The starting design is a 64-residue minibinder that lies along an exposed strand of phosphoribosylglycinamide formyltransferase from Bacteroidota and reaches onto the helix beside it. All complex structures here are computed, and every effect on binding is judged from those models, with nothing measured.

Target sequence: MIQLAIFASGSGTNAERIMQHFQSHDAIRVALVLSNNSDAYVLQRAAKFNVPSVVFNRTALNHGDVLQTLKEHKIDFLVLAGFMWLVPADLVRAYEGRIVNIHPALLPKYGGKGMYGDHVHEAVVAAGEKQTGITIHRVNERYDEGAILFQASVEVLPEDTPAEVARKVHELEYRYYPEWIEKAVVSGLPS

Starting binder sequence: QERVHVVVNPQNPEHPDAPPVGITVPFDASIDPVPLPDGRHRVIARAEEGTFEFDPDGRLIAHR

Predicted complex (target, then binder):
């Protein structure tokens, strides 16, 4: 049984779809939900799926306590789903090749500082972009070109508001992120 | 049936420079890359309207 941990900072709508996808899976399980925010709604979603959860602060993340917690829970693979903090080097090294993230844009566009959540969709609309989408990528210490696993595009219409763009992007996230987490996990398994 | 453009890059350590595959598929399609000996990928997309097969350049080669 391969054990996933989900990191999330907020509502956790992607986390819920991921827990839903793996709920009856015979080889992969969501074993832990972690949040840096004790008020995050994702914690209530974890309880709904009978998935244990942990809240941590910045000191715990940066000084190895989160890594120790992941080891105690026998976590094999890390899934970032609306997690707003930088993954520290100890986690990146310990889980090299076993960390995935989703970004609500077609990277490398809109991937810079401050480009998170609705800010991305506001920027997309303000720029007059004709398309946007999602990027699912591995997280590693190296900034090589092979980090992107999957992208999906959606049209941005002239009348679309940032809220309508967000809705379209969420549909892509819910459809593809669970599937591509599964593929990333399976591709790393011995046969 | 709503269509979506996707780019698939399944990562192959033995062929790190293998290009991604760009395809247009039904929104409901599952997407399964199939590795080739040279490190490139064919792609199989399975949807309600049938199974689509794409070559490594993203060209549709079969629909059943």
């Amino acid at each position: 049984m391969i054990q996933l941990a989900i990191f999330a900072s907020g509502s956790g709508t992607n986390a819920e779809r991921i827990m839903q996808h793996f709920q009856s899976h015979d080889a992969i399980r969501v074993a832990l939900v972690l949040s840096n925010n004790s008020d995050a709604y994702v914690l209530q979603r974890a309880a709904k799926f009978n998935v244990p959860s942990v809240v941590f602060n910045r000191t715990a993340l940066n000084h190895g306590d989160v890594l120790q917690t992941l080891k105690e829970h026998k976590i094999d693979f890390l899934v970032l789903a609306g997690f707003m903090w930088l993954v520290p080097a100890d986690l990146v090294r310990a889980y090299e090749g076993r960390i995935v993230n989703i970004h609500p844009a077609l990277l490398p566009k809109y991937g810079g500082k401050g480009m998170y959540g609705d800010h991305v969709h506001e920027a997309v609309v303000a720029a007059g972009e004709k398309q946007t989408g999602i990027t699912i990528h591995r997280v590693n210490e190296r900034y090589d070109e092979g980090a992107i696993l999957f992208q999906a595009s959606v049209e941005v219409l002239p009348e679309d508001t940032p809220a309508e763009v967000a809705r379209k992007v969420h549909e892509l996230e819910y459809r593809y992120y669970p599937e591509w987490i599964e593929k990333a996990v399976v591709s790393g398994l011995p046969s | 049936q709503e269509r979506v453009h996707v780019v698939v890059n399944p990562q192959n350590p033995e062929h790190p420079d293998a290009p991604p595959v760009g395809i247009t598929v039904p929104f409901d399609a599952s997407i399964d890359p199939v590795p080739l000996p040279d490190g490139r990928h064919r792609v199989i997309a399975r949807a309600e309207e049938g199974t689509f097969e794409f070559d490594p350049d993203g060209r549709l080669i079969a629909h059943r």

The binder's first strand pairs with the target's, making backbone hydrogen bonds from His5 to Ser153, Val7 to Gln151 and Asn9 to Leu149. Along that strand, Val4 rests on target Tyr176, Val6 on Phe150 and Ala152, and Val8 on Phe150 and Trp180. A binder loop, Phe27 to Ala29, presents its backbone to Arg175 on the target helix. Just beyond it, binder Ile31 touches Phe150, Asp32 forms a salt bridge with Lys183, and Pro33 lies against Trp180 and Lys183. This design is the current lead until a mutant outperforms it.

For Val6Met, the predicted call is much worse. Binder Val6 sits in the middle of the paired strand, against target Phe150 and Ala152, and with methionine there the model finds no reliable placement for the binder. A short, branched side chain suits a strand, and the longer one probably does not fit this space.

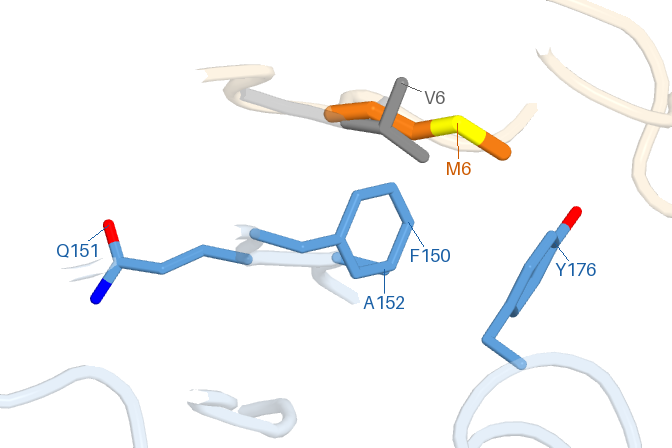
Val6Met near target Phe150, Gln151, Ala152 and Tyr176, with the old side chain in gray, the new one in orange and target residues in blue. In every panel, a dashed line is a polar contact in that particular model; the text goes by what most predictions agree on, which may be fewer bonds.

The Ala29Phe mutant draws a computed verdict of strongly detrimental. The loop's backbone hydrogen bond to target Arg175 survives, but the ring adds no contact, and binder Ile31 comes away from Phe150. The extra bulk may displace the neighboring stretch of binder.

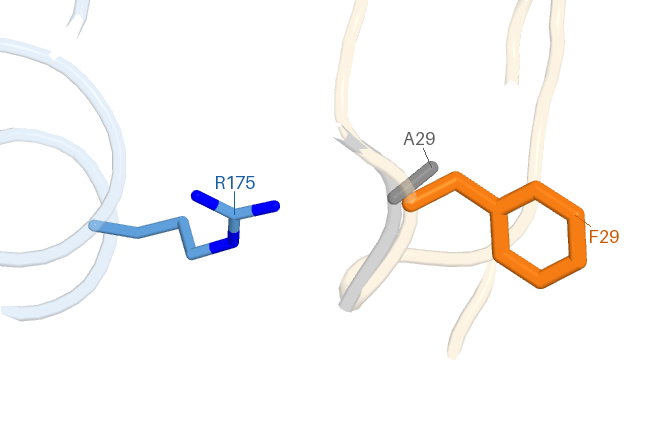
Ala29Phe beside target Arg175.

According to the structural model, Ala29Glu greatly decreases binding. An acid near target Arg175 might look like a ready salt bridge, but alanine engages that residue through its backbone, and the glutamate mutant has no dependable docked arrangement.

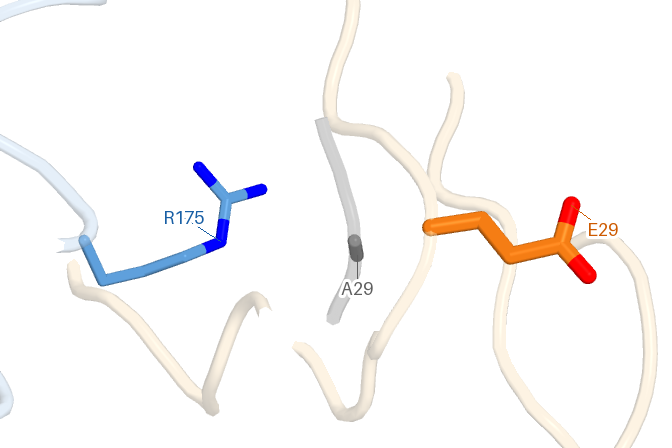
Ala29Glu, laid onto the earlier design's pose, beside target Arg175.

With Val8Phe in place, the binder is expected to bind less well. Like valine, the ring touches target Phe150 and Trp180, and binder Gln11 gains a hydrogen bond to Arg138. However, binder Asn9 loses its bond to the Ile148 backbone and Pro33 leaves Trp180, suggesting that the larger group is accommodated at its neighbors' expense.

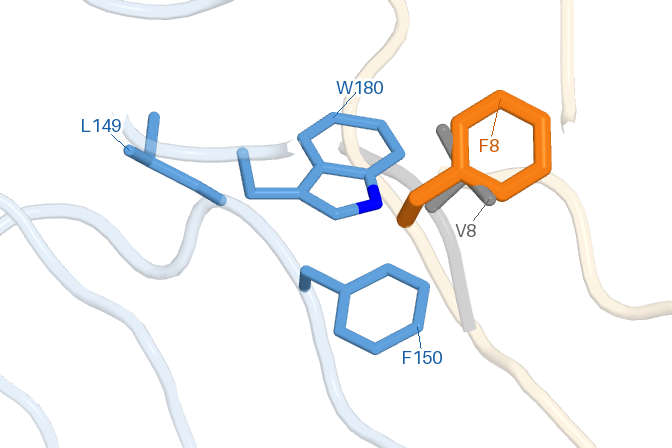
Val8Phe with target Leu149, Phe150 and Trp180.

In silico, the affinity of Ala29Val falls far below that of the current lead. Valine adds only two methyl groups, yet the model can no longer settle on a complex. Branching so near the backbone may disturb the loop shape that meets target Arg175.

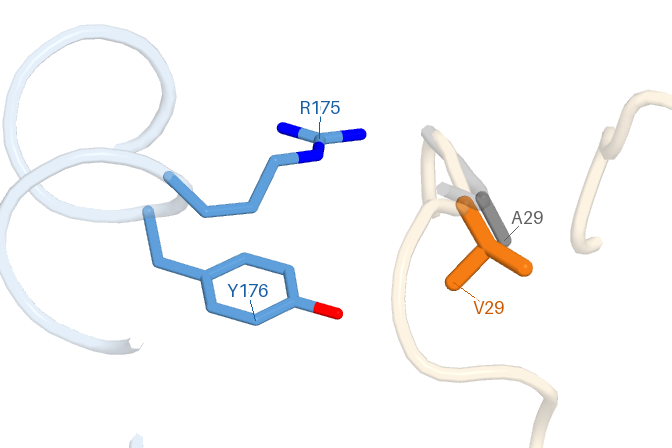
Ala29Val near target Arg175 and Tyr176.

Ala29Gln is also predicted to be much worse, again with an uncertain placement. Aromatic, acidic, branched and neutral polar replacements for this loop alanine all fare badly, so size is the likeliest common cause.

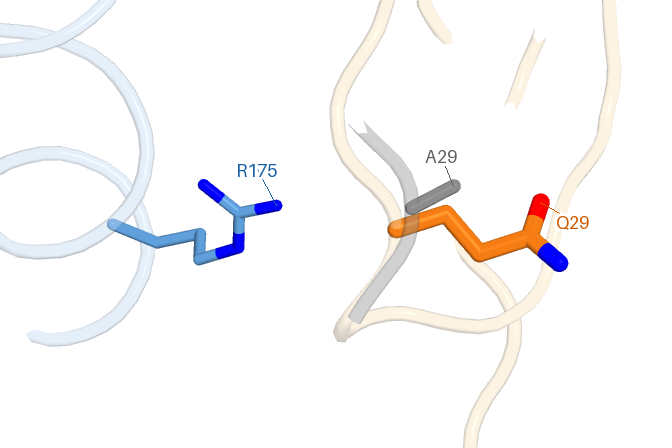
Ala29Gln beside target Arg175.

The modelled verdict on His5Arg is beneficial, and this mutant becomes the current lead. Both residues make the same backbone hydrogen bond to target Ser153, so the contacts do not explain the gain. A longer or more positively charged side chain may suit this part of the strand.

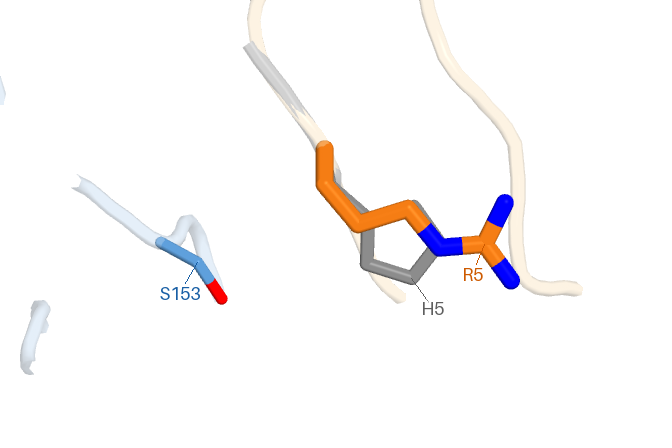
His5Arg opposite target Ser153.

The model has Glu2Arg increasing binding, so it joins His5Arg in the current lead. Glu2, in the loop at the binder's N-terminus, has no consistent contact with the target, whereas arginine forms a salt bridge with Glu171 on the target helix. Exchanging a like charge for a complementary one plausibly accounts for the improvement.

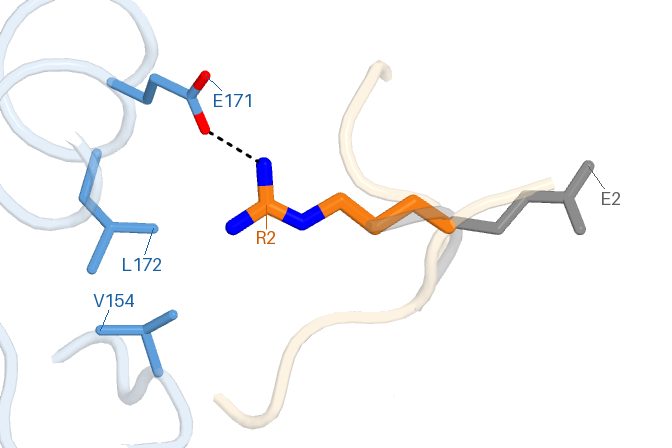
Glu2Arg with target Val154, Glu171 and Leu172.

Carrying Val8Met, the binder is expected to hold the target more weakly. Methionine keeps valine's contact with target Trp180 but misses Phe150. Binder Ile31, which touches both rings in the current lead, loses both, and Asn9 loses its bond to the Ile148 backbone. Like phenylalanine, methionine seems too large to leave the surrounding packing intact.

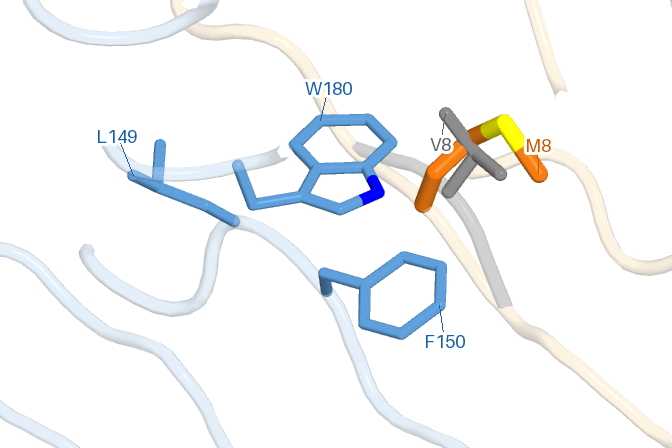
Val8Met with target Leu149, Phe150 and Trp180.

The computed affinity of Asn9Ala is on par with the current lead, which stays as it is. Alanine preserves the backbone pairing and packing with target Leu149, while asparagine's hydrogen bond to the Ile148 backbone disappears, as does a contact between binder Gln11 and Leu149. Those two interactions appear to be dispensable.

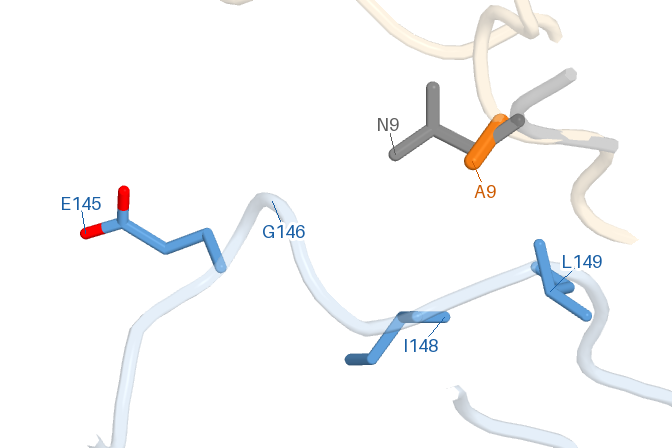
Asn9Ala near target Glu145, Gly146, Ile148 and Leu149.

On Phe27Val, the prediction is much worse. The loop backbone still bonds to target Arg175 and Tyr176, but valine loses the ring's packing against Glu171 and Arg175. Binder Ile31 also leaves Phe150, and an added backbone bond from Arg5 to Ser153 does not compensate. The ring probably supports the loop by covering the nonpolar stems of those charged helix residues.

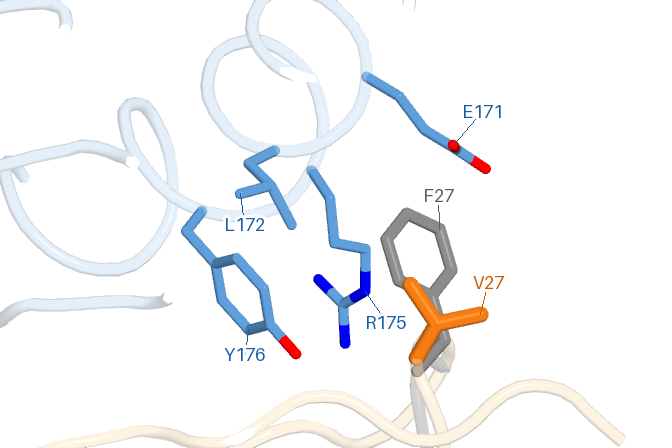
Phe27Val facing target Glu171, Leu172, Arg175 and Tyr176.

Phe27Leu comes out as detrimental in the computation, though less so than valine. Leucine keeps both backbone bonds and lies against target Glu171, Arg175 and also Tyr176. Touching more residues does not make it the better fit: the order of phenylalanine, leucine, then valine suggests a preference for a broad, flat side chain.

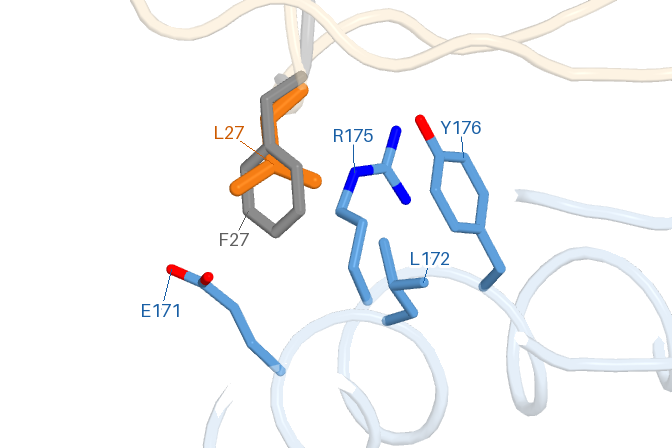
Phe27Leu facing target Glu171, Leu172, Arg175 and Tyr176.

In the structural model, Asp28Glu leaves binding essentially unaffected, and the swap is not kept. Either acid bonds to target Arg175 through its backbone, which may be why an extra methylene matters little. Binder Gln11 loses its contact with Leu149, at no evident cost.

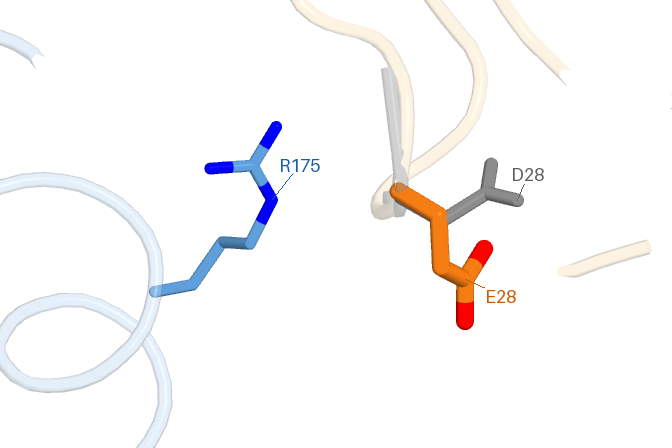
Asp28Glu beside target Arg175.

With Ile31Tyr, the binder is predicted to bind far less well. Isoleucine, on the binder's third strand, nestles against target Phe150 and Trp180 while its backbone bonds to Glu179 and Lys183. Tyrosine keeps Phe150 and Lys183 and gains packing and a hydrogen bond with Tyr176, but gives up Trp180 and Glu179. The long ring apparently cannot occupy the space that isoleucine fills.

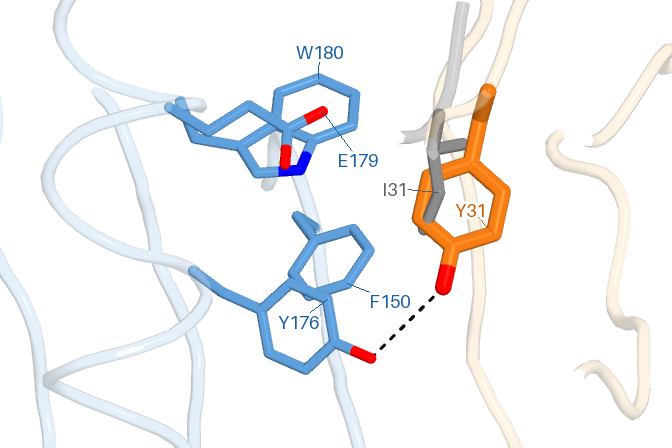
Ile31Tyr among target Phe150, Tyr176, Glu179 and Trp180.

In silico, Asn9Phe improves on the current lead and is carried forward with the two arginines. The backbone pairing with target Leu149 remains, and in place of asparagine's hydrogen bond to Ile148, the ring spreads across Ile148, Leu149 and Gln151. Since alanine also drops that bond and changes little, the gain probably comes from the added packing.

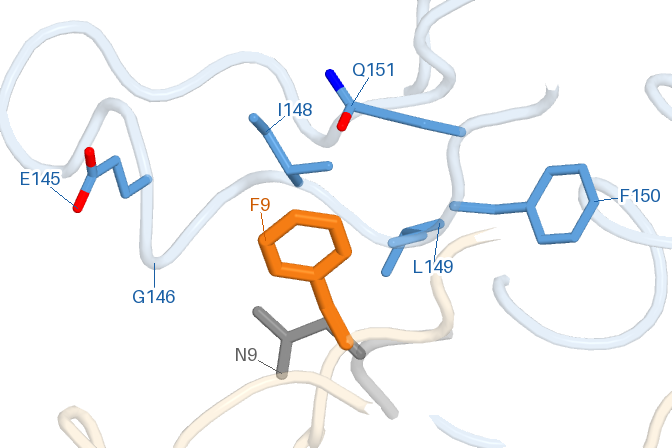
Asn9Phe near target Ile148, Leu149, Phe150 and Gln151.

For Arg5Lys, the computed call is no real difference, so arginine stays. The backbone hydrogen bond to target Ser153 is unchanged. Whatever arginine offers here, another long, positive side chain seems to supply as well.

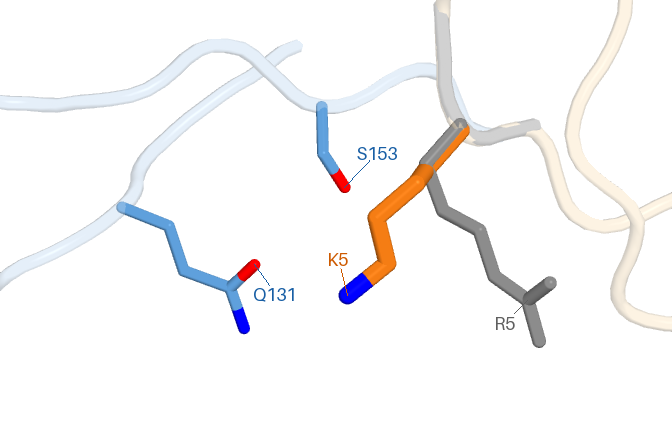
Arg5Lys with target Gln131 and Ser153.

The predicted verdict on Arg5Asp is severely detrimental, with no trustworthy placement of the binder to show what becomes of the bond to target Ser153. Aspartate is short, negative and a poor strand former. Any of these could explain why it trails histidine, lysine and arginine.

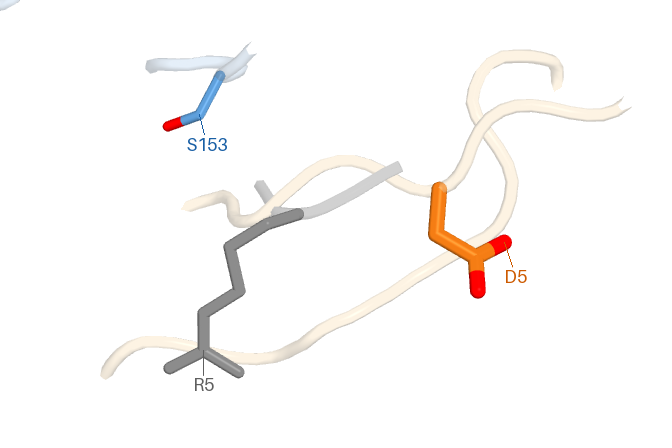
Arg5Asp, laid onto the earlier design's pose, opposite target Ser153.

The best design overall is Glu2Arg/His5Arg/Asn9Phe. It is predicted to bind far better than the starting design, and its interface is modelled with confidence.

Final binder sequence: QRRVRVVVFPQNPEHPDAPPVGITVPFDASIDPVPLPDGRHRVIARAEEGTFEFDPDGRLIAHR

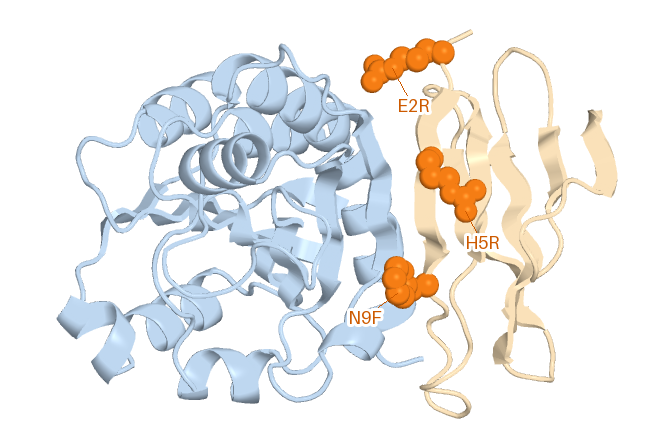
The whole final complex, with the target in pale blue, the binder in pale orange and the side chains that differ from the start as orange spheres.

Against this target, the predictions favor a binder strand that pairs with Leu149, Gln151 and Ser153, together with a loop whose backbone meets Arg175 and Tyr176. The surface around target Phe150, Ala152 and Trp180 is best served by compact, branched side chains: valine at binder positions 6 and 8 and isoleucine at 31. Phenylalanine is favored at 27, against target Glu171 and Arg175, and at 9, across Ile148, Leu149 and Gln151. Arginine at binder position 2 complements target Glu171, arginine or lysine suits position 5, and either acid serves at 28. The models argue against larger residues at 6, 8 and 31, smaller aliphatic ones at 27, aspartate at 5, and enlarging the alanine at 29.